# Substitutions in an antibody Fv against a bacterial DUF2493 domain-containing protein

Target, a bacterial DUF2493 domain-containing protein (residues unprefixed): MTKTVMISGSRSILRLPTEAIESLDRIIDLELPVIIGDATGIDSLVQQYLRSRNYQKVTVYFAAWQGNGKPRNTHGYPTVPVRGSYADRDEQMCSECTYGLAIWDGHSRGTATNIKRVPKTKVIRC

Starting Fv (heavy chain H: and light chain L:, each numbered sequentially): VH: QVQLQESGPELVKPGASVKISCKASGYNSAGNRLSWVKQSNGKSLEWIGIIYPGVNIMNYNQKFKGKATLTVDQASSTAYMQLNSLTSEDSAVYYCVRNKSARSPLLYWGQGTTLTVSS VL: DIVLTQSPSSIYASLGERVTLTCKASQDIGIYMNWFQQKPGKSPKTLIYRADNLSDGVPSRFSGGGSGQDYSLTISSLEFEDIGIYYCLQTRSYVFTFGGGTRLEIK

Modelled complex:
Amino acid sequence: MTKTVMISGSRSILRLPTEAIESLDRIIDLELPVIIGDATGIDSLVQQYLRSRNYQKVTVYFAAWQGNGKPRNTHGYPTVPVRGSYADRDEQMCSECTYGLAIWDGHSRGTATNIKRVPKTKVIRC
Amino acid sequence: QVQLQESGPELVKPGASVKISCKASGYNSAGNRLSWVKQSNGKSLEWIGIIYPGVNIMNYNQKFKGKATLTVDQASSTAYMQLNSLTSEDSAVYYCVRNKSARSPLLYWGQGTTLTVSS
Amino acid sequence: DIVLTQSPSSIYASLGERVTLTCKASQDIGIYMNWFQQKPGKSPKTLIYRADNLSDGVPSRFSGGGSGQDYSLTISSLEFEDIGIYYCLQTRSYVFTFGGGTRLEIK
């Protein structure tokens, strides 16, 4: 059974904290598949870091409103469109993953919701 | 295969600054992490900090914040460490240390740069 | 910071002997133990990475082992060229830290 990690976080965060880098390094070493969103902030920073490590097992999910959306930040990773809102995208991601890694400002509601939906989530509070 | 060539020995006066270079040669330069290590008295080893060139992320040992500044020139594949406000305690051999590749944890060491701070 | 305690500080051993060096970490570092050798007047050379993986070009008489907080480097049959100082290094968490070294000498 493949163990998939959903990575999520706040758009307000502009630098990856040291604990996040350490967690990402462990994900890479364990070769765990990653699913992640296409937002600015944590989504983009994590994608950038994983790309810099030449890590290939990453899929970027984006909201495709009535089939018309385009992904925002992907850093060259394969994408999965999810019909509906960003909330629908996050719900699908939460249902597909085994573990969560959340890099959270303590305030963003989307990240808070994802944390509640995925019981095996490591939360890195900034 | 990767080789690390550091700049040559430095003899400097207290209060000055010095910039030590580390040039990586070989193919696999993207996404490589590069660290600096201080070896005092031929024994004691201390990790100074690490730089991730592709994403401009740096982590410093708190002991060396304000003392050391790490930079990379991607165009020349050269990493630099600047040491400021030098004292005799900064006299040491400084090594650059780099992963073999973006995915490999295997560390390669430079030949070392001897810094002597003497009045 | 994670403290690495190497023991013994010095080993005096005969050619052909089996030699074991120890490195104890102050907390669990998993697979993130590294060993390197520094011969007199030379730069360090990595022998072992990820606790038990032999670096390219390192003789098979070297092996690494351990997990959690207790790690070892073993030389199955000591050779004259093995004289030097051996260091452990953890790369699990920043700041990365080194052991104090074990000096290996021939009787």

All structures and binding outcomes described here are computed rather than measured.

## L:Y32W

Predicted affinity decreases sharply with L:Y32W. In the starting design, this CDR-L1 tyrosine lies against target D29 and hydrogen-bonds to it. Tryptophan is bulkier and lacks the hydroxyl, which may disturb that fit, but the model cannot place the candidate reliably enough to tell. The starting design remains the parent sequence.

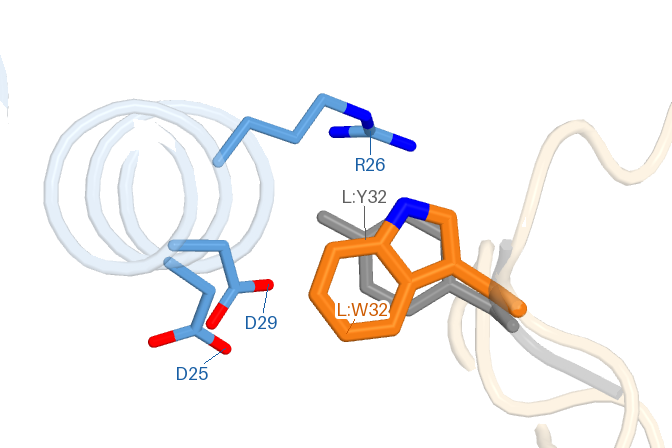
L:Y32W laid onto the parent pose near target D25, R26 and D29, with the old side chain gray, the new one orange and target residues blue. Dashes in these pictures mark polar contacts in a single prediction; some don't hold up in repeat predictions, and the text doesn't count them.

## L:R92S

The L:R92S candidate underperforms the parent sequence in silico and is set aside. L:R92, in CDR-L3, rests on target R26 and hydrogen-bonds to it through the backbone, at the price of bringing like charges together. Serine removes the repulsion but also most of the packing surface. That loss may dominate here, although the bound arrangement is uncertain.

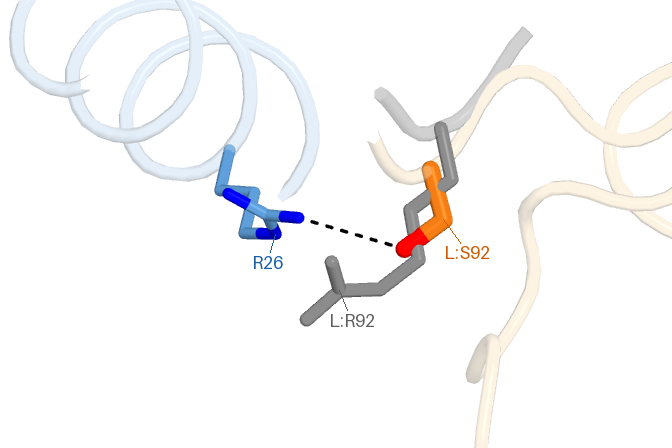
L:R92S beside target R26.

## L:R92S + L:S93R + L:Y94H

Predicted affinity increases with L:R92S + L:S93R + L:Y94H, and this candidate becomes the parent sequence. L:S92 keeps the backbone hydrogen bond to target R26 and adds one from its side chain. Where L:S93 only grazes E22 and R26, L:R93 lies along E22 and forms a salt bridge with it, despite the nearby positive charges of R26 and K122. L:H94 preserves the contact with T18 and the backbone hydrogen bond to E22, but gives up the tyrosine's packing against E22.

Since L:R92S alone ranks worse, the gain appears to need one or both of its CDR-L3 neighbours to change. The salt bridge is a plausible contributor, but its effect is not isolated.

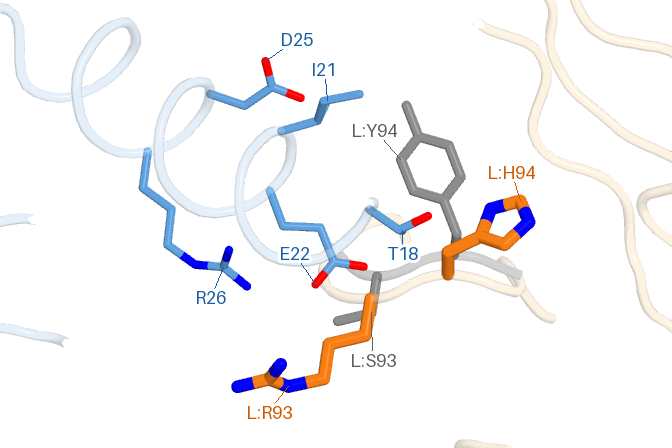
L:Y94H and L:S93R with target T18, I21, E22, D25 and R26.

## H:I57T + H:R103S + L:Y32F

Combining H:I57T + H:R103S + L:Y32F makes the Fv much less likely to bind, by the model. In the parent sequence, which is retained, H:I57 in CDR-H2 meets target I21, H:R103 in CDR-H3 stretches across I28, R53, N54 and Y55, and L:Y32 hydrogen-bonds to D29. The substitutions shorten both heavy-chain side chains and delete the tyrosine hydroxyl. No dependable complex emerges, and any of these changes could be responsible.

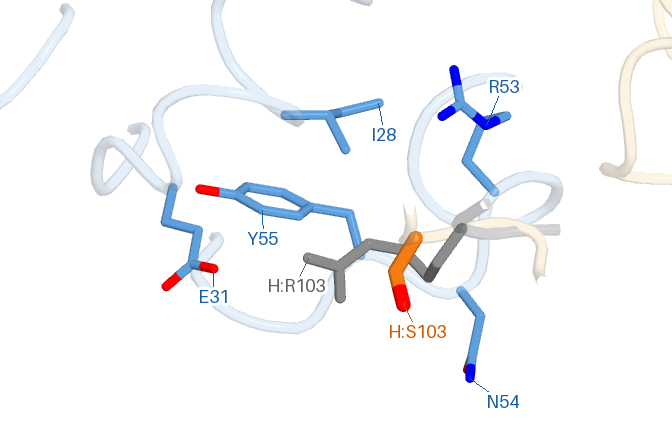
H:R103S with target I28, E31, R53, N54 and Y55.

## H:R33K + H:V55I + L:R93D

The candidate carrying H:R33K + H:V55I + L:R93D ranks far worse and is dropped. In the parent sequence, H:R33 of CDR-H1 contacts target R53, H:V55 of CDR-H2 sits against Q48 and Y49, and L:R93 pairs with E22. Aspartate would be expected to repel E22, making the charge reversal a natural suspect. The new contacts are unresolved, however, and the two conservative substitutions may also matter.

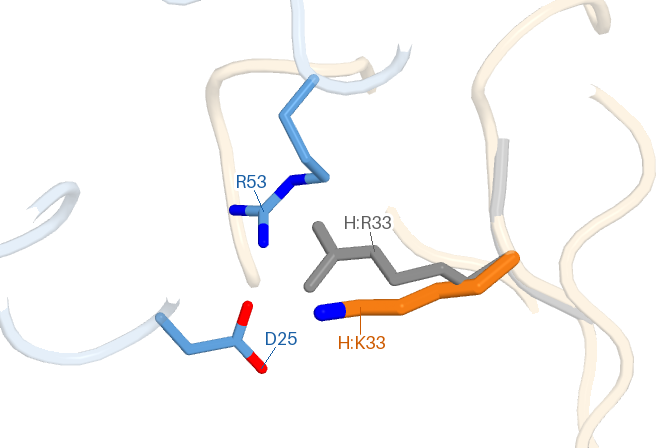
H:R33K laid onto the parent pose, with target D25 and R53.

## L:R50Q

L:R50Q produces a large decrease in predicted affinity, so the parent sequence stands. This CDR-L2 arginine only brushes target D29 in the parent, and the candidate has no well-defined binding mode. Losing a positive charge near an aspartate might weaken attraction, but so marginal a contact does not explain the size of the drop.

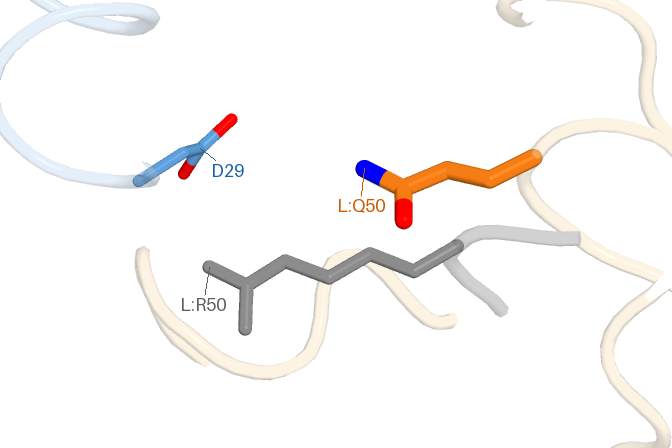
L:R50Q beside target D29.

## H:Y52T + H:N59S + H:A102V

With H:Y52T + H:N59S + H:A102V, the Fv underperforms by a wide margin in silico, and none of the three is kept. In the parent's CDR-H2, H:Y52 covers target I21 and Y49 while H:N59 hydrogen-bonds to T18. In CDR-H3, H:A102 nestles against R53 and bonds to it through the backbone. Threonine and serine may fall short of their partners, and branched valine may crowd R53. Without a trustworthy structure or separate substitutions, these possibilities cannot be distinguished.

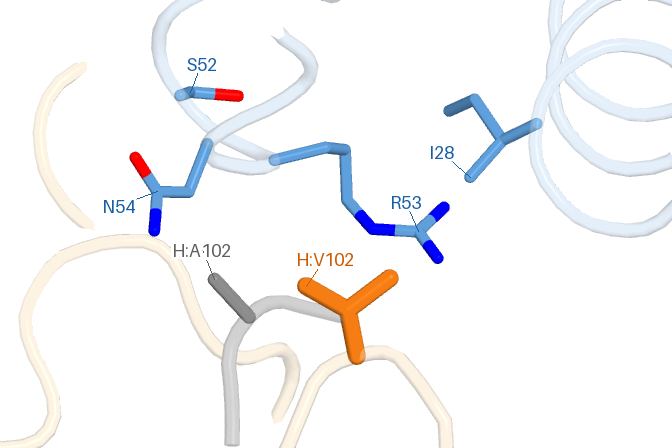
H:A102V laid onto the parent pose, with target I28, S52, R53 and N54.

## H:Y52R

On its own, H:Y52R ranks far worse than the parent sequence and is discarded. The tyrosine ring offers a broad surface to target I21 and Y49. A flexible, charged arginine probably suits this largely nonpolar patch poorly, though the model settles on no reliable placement for the candidate.

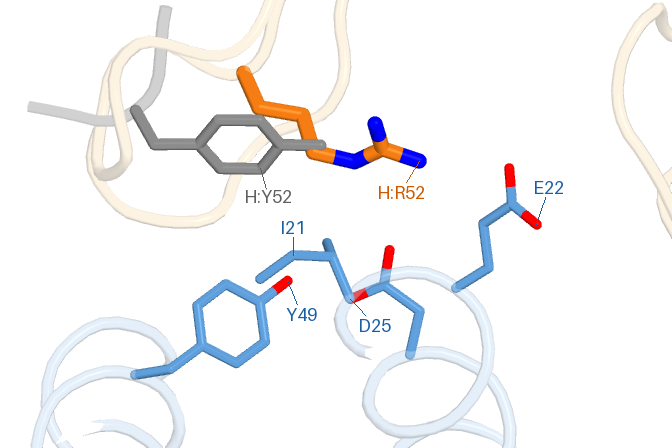
H:Y52R with target I21, E22, D25 and Y49.

## L:Y32S

By the model, L:Y32S leaves the Fv far less likely to bind, and tyrosine stays. In the parent sequence, its ring lies against target R26 and D29, with a hydrogen bond to D29. The candidate's contacts cannot be assigned, but serine presumably holds its hydroxyl too far back and cannot replace the ring's surface.

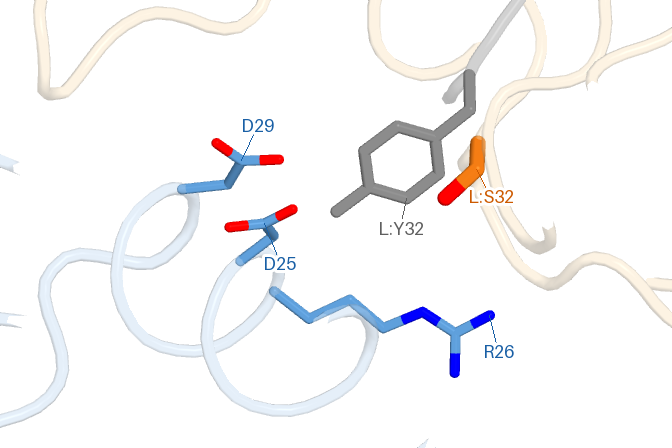
L:Y32S with target D25, R26 and D29.

## H:N59L

The H:N59L candidate outperforms the parent sequence in silico and replaces it. The asparagine's hydrogen bond to target T18 gives way to leucine packing against I21, which H:Y52 and H:I57 already contact. Extending this hydrophobic cluster may be worth more than a polar bond that competes with water.

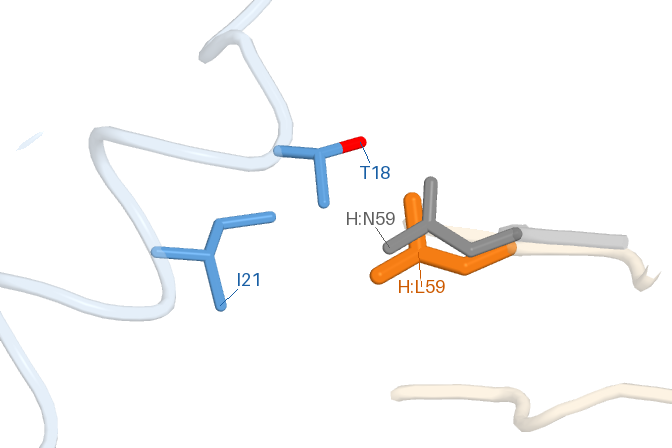
H:N59L with target T18 and I21.

## L:R50H

L:R50H increases predicted affinity and joins the parent sequence. With H:N59L present, L:R50 is modelled against target D29 in a salt bridge, whereas histidine scarcely reaches that residue. H:Y52 also loses its contact with I21. These losses do not explain the improvement. Together with the glutamine result, obtained in an earlier parent, they suggest that charge alone does not govern this position.

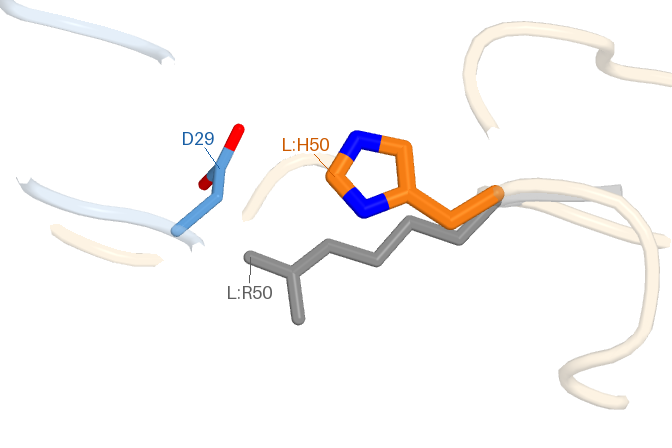
L:R50H beside target D29.

## H:R33L

Predicted affinity decreases steeply with H:R33L, which is not carried forward. Leucine still touches target R53 and removes the pairing of like charges. H:G31 gains a backbone-to-backbone hydrogen bond with S52 and H:Y52 regains I21, but H:R103 loses its packing against R53 and N54. Arginine at H:33 may therefore support the seating of CDR-H3, a benefit that could outweigh the apparent repulsion.

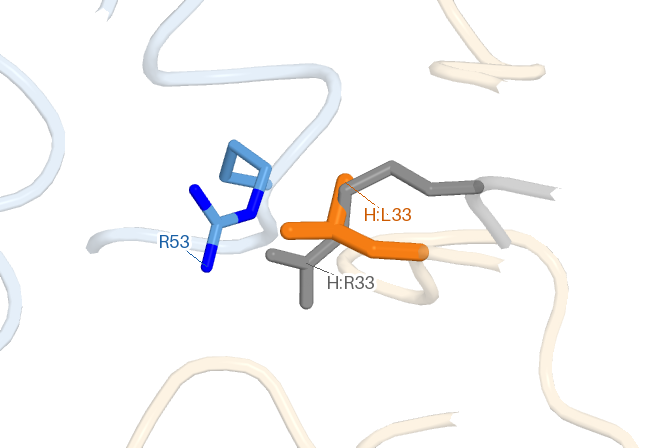
H:R33L beside target R53.

## H:A102P + H:R103G + L:Y32W

The combination H:A102P + H:R103G + L:Y32W ranks far worse, leaving the parent sequence unchanged. H:P102 contacts target N54 in place of alanine's packing and backbone hydrogen bond with R53. H:G103 only skims I28, D29 and R53, forfeiting the arginine's broad coverage. L:W32 still hydrogen-bonds to D29 and leans on R26 and L30, while L:S92 loses its side-chain bond to R26.

New interactions of H:G31 with R53, H:R33 with D25 and H:Y52 with I21 evidently do not compensate. The diminished CDR-H3 contact is a likely cause, though no substitution is isolated.

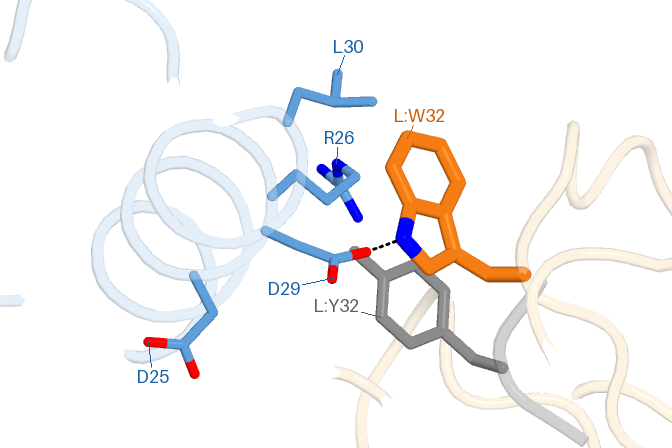
L:Y32W with target D25, R26, D29 and L30.

## H:I57L + L:Y32W + L:S92G

In silico, H:I57L + L:Y32W + L:S92G underperforms the parent sequence and is not adopted. H:L57 maintains the contact with target I21, L:W32 keeps the tyrosine's interactions while reaching L30, and L:H50 gains a hydrogen bond to D29. However, L:G92 retains only the backbone bond to R26, and the salt bridge between L:R93 and E22 disappears. The polar losses in CDR-L3 may outweigh the gains, and tryptophan may carry its own cost, given its result alone.

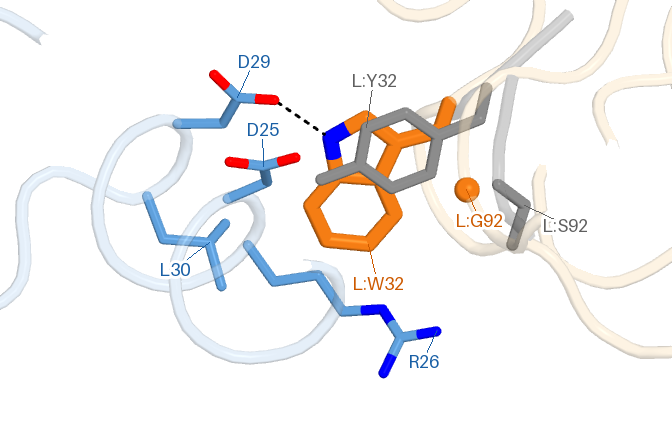
L:Y32W and L:S92G with target D25, R26, D29 and L30.

## Final sequence: H:N59L + L:R50H + L:R92S + L:S93R + L:Y94H

The best design overall carries these five substitutions. It ranks far better than the starting Fv, and its interface is predicted with confidence.

Final Fv: VH: QVQLQESGPELVKPGASVKISCKASGYNSAGNRLSWVKQSNGKSLEWIGIIYPGVNIMLYNQKFKGKATLTVDQASSTAYMQLNSLTSEDSAVYYCVRNKSARSPLLYWGQGTTLTVSS VL: DIVLTQSPSSIYASLGERVTLTCKASQDIGIYMNWFQQKPGKSPKTLIYHADNLSDGVPSRFSGGGSGQDYSLTISSLEFEDIGIYYCLQTSRHVFTFGGGTRLEIK

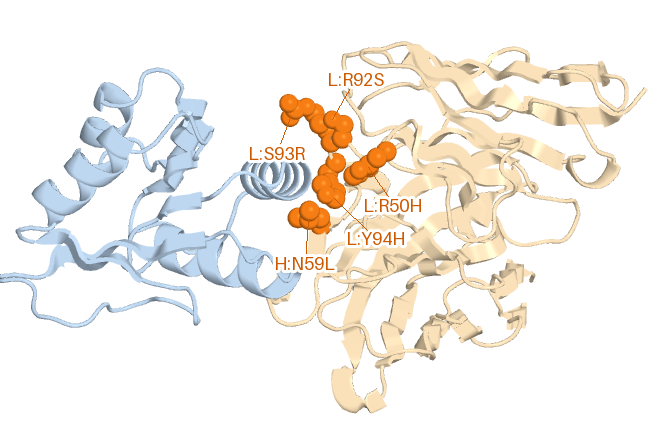
The final complex, with the target pale blue, the binder pale orange and side chains that differ from the start as orange spheres.

On the light chain, the predictions favor tyrosine at L:32 against target R26 and D29, and every candidate replacing it ranks worse. They also favor polar L:S92, L:R93 and L:H94 as a set, supplying hydrogen bonds to R26 and a positive charge for E22. Histidine is preferred at L:50, for reasons the contacts leave open.

On the heavy chain, they favor aromatic H:Y52 and aliphatic H:V55 and H:I57 over target I21, Q48 and Y49. Leucine is preferred at H:59, although its contact with I21 is not evident in the final model. Around R53, the favored arrangement is a small H:A102 with long arginines at H:33 and H:103.

The predictions argue against shortening H:R103 or making L:93 acidic, though both are tested only in combinations. They also argue against arginine at H:52, glutamine at L:50, and removing H:R33 merely because it sits near another positive charge.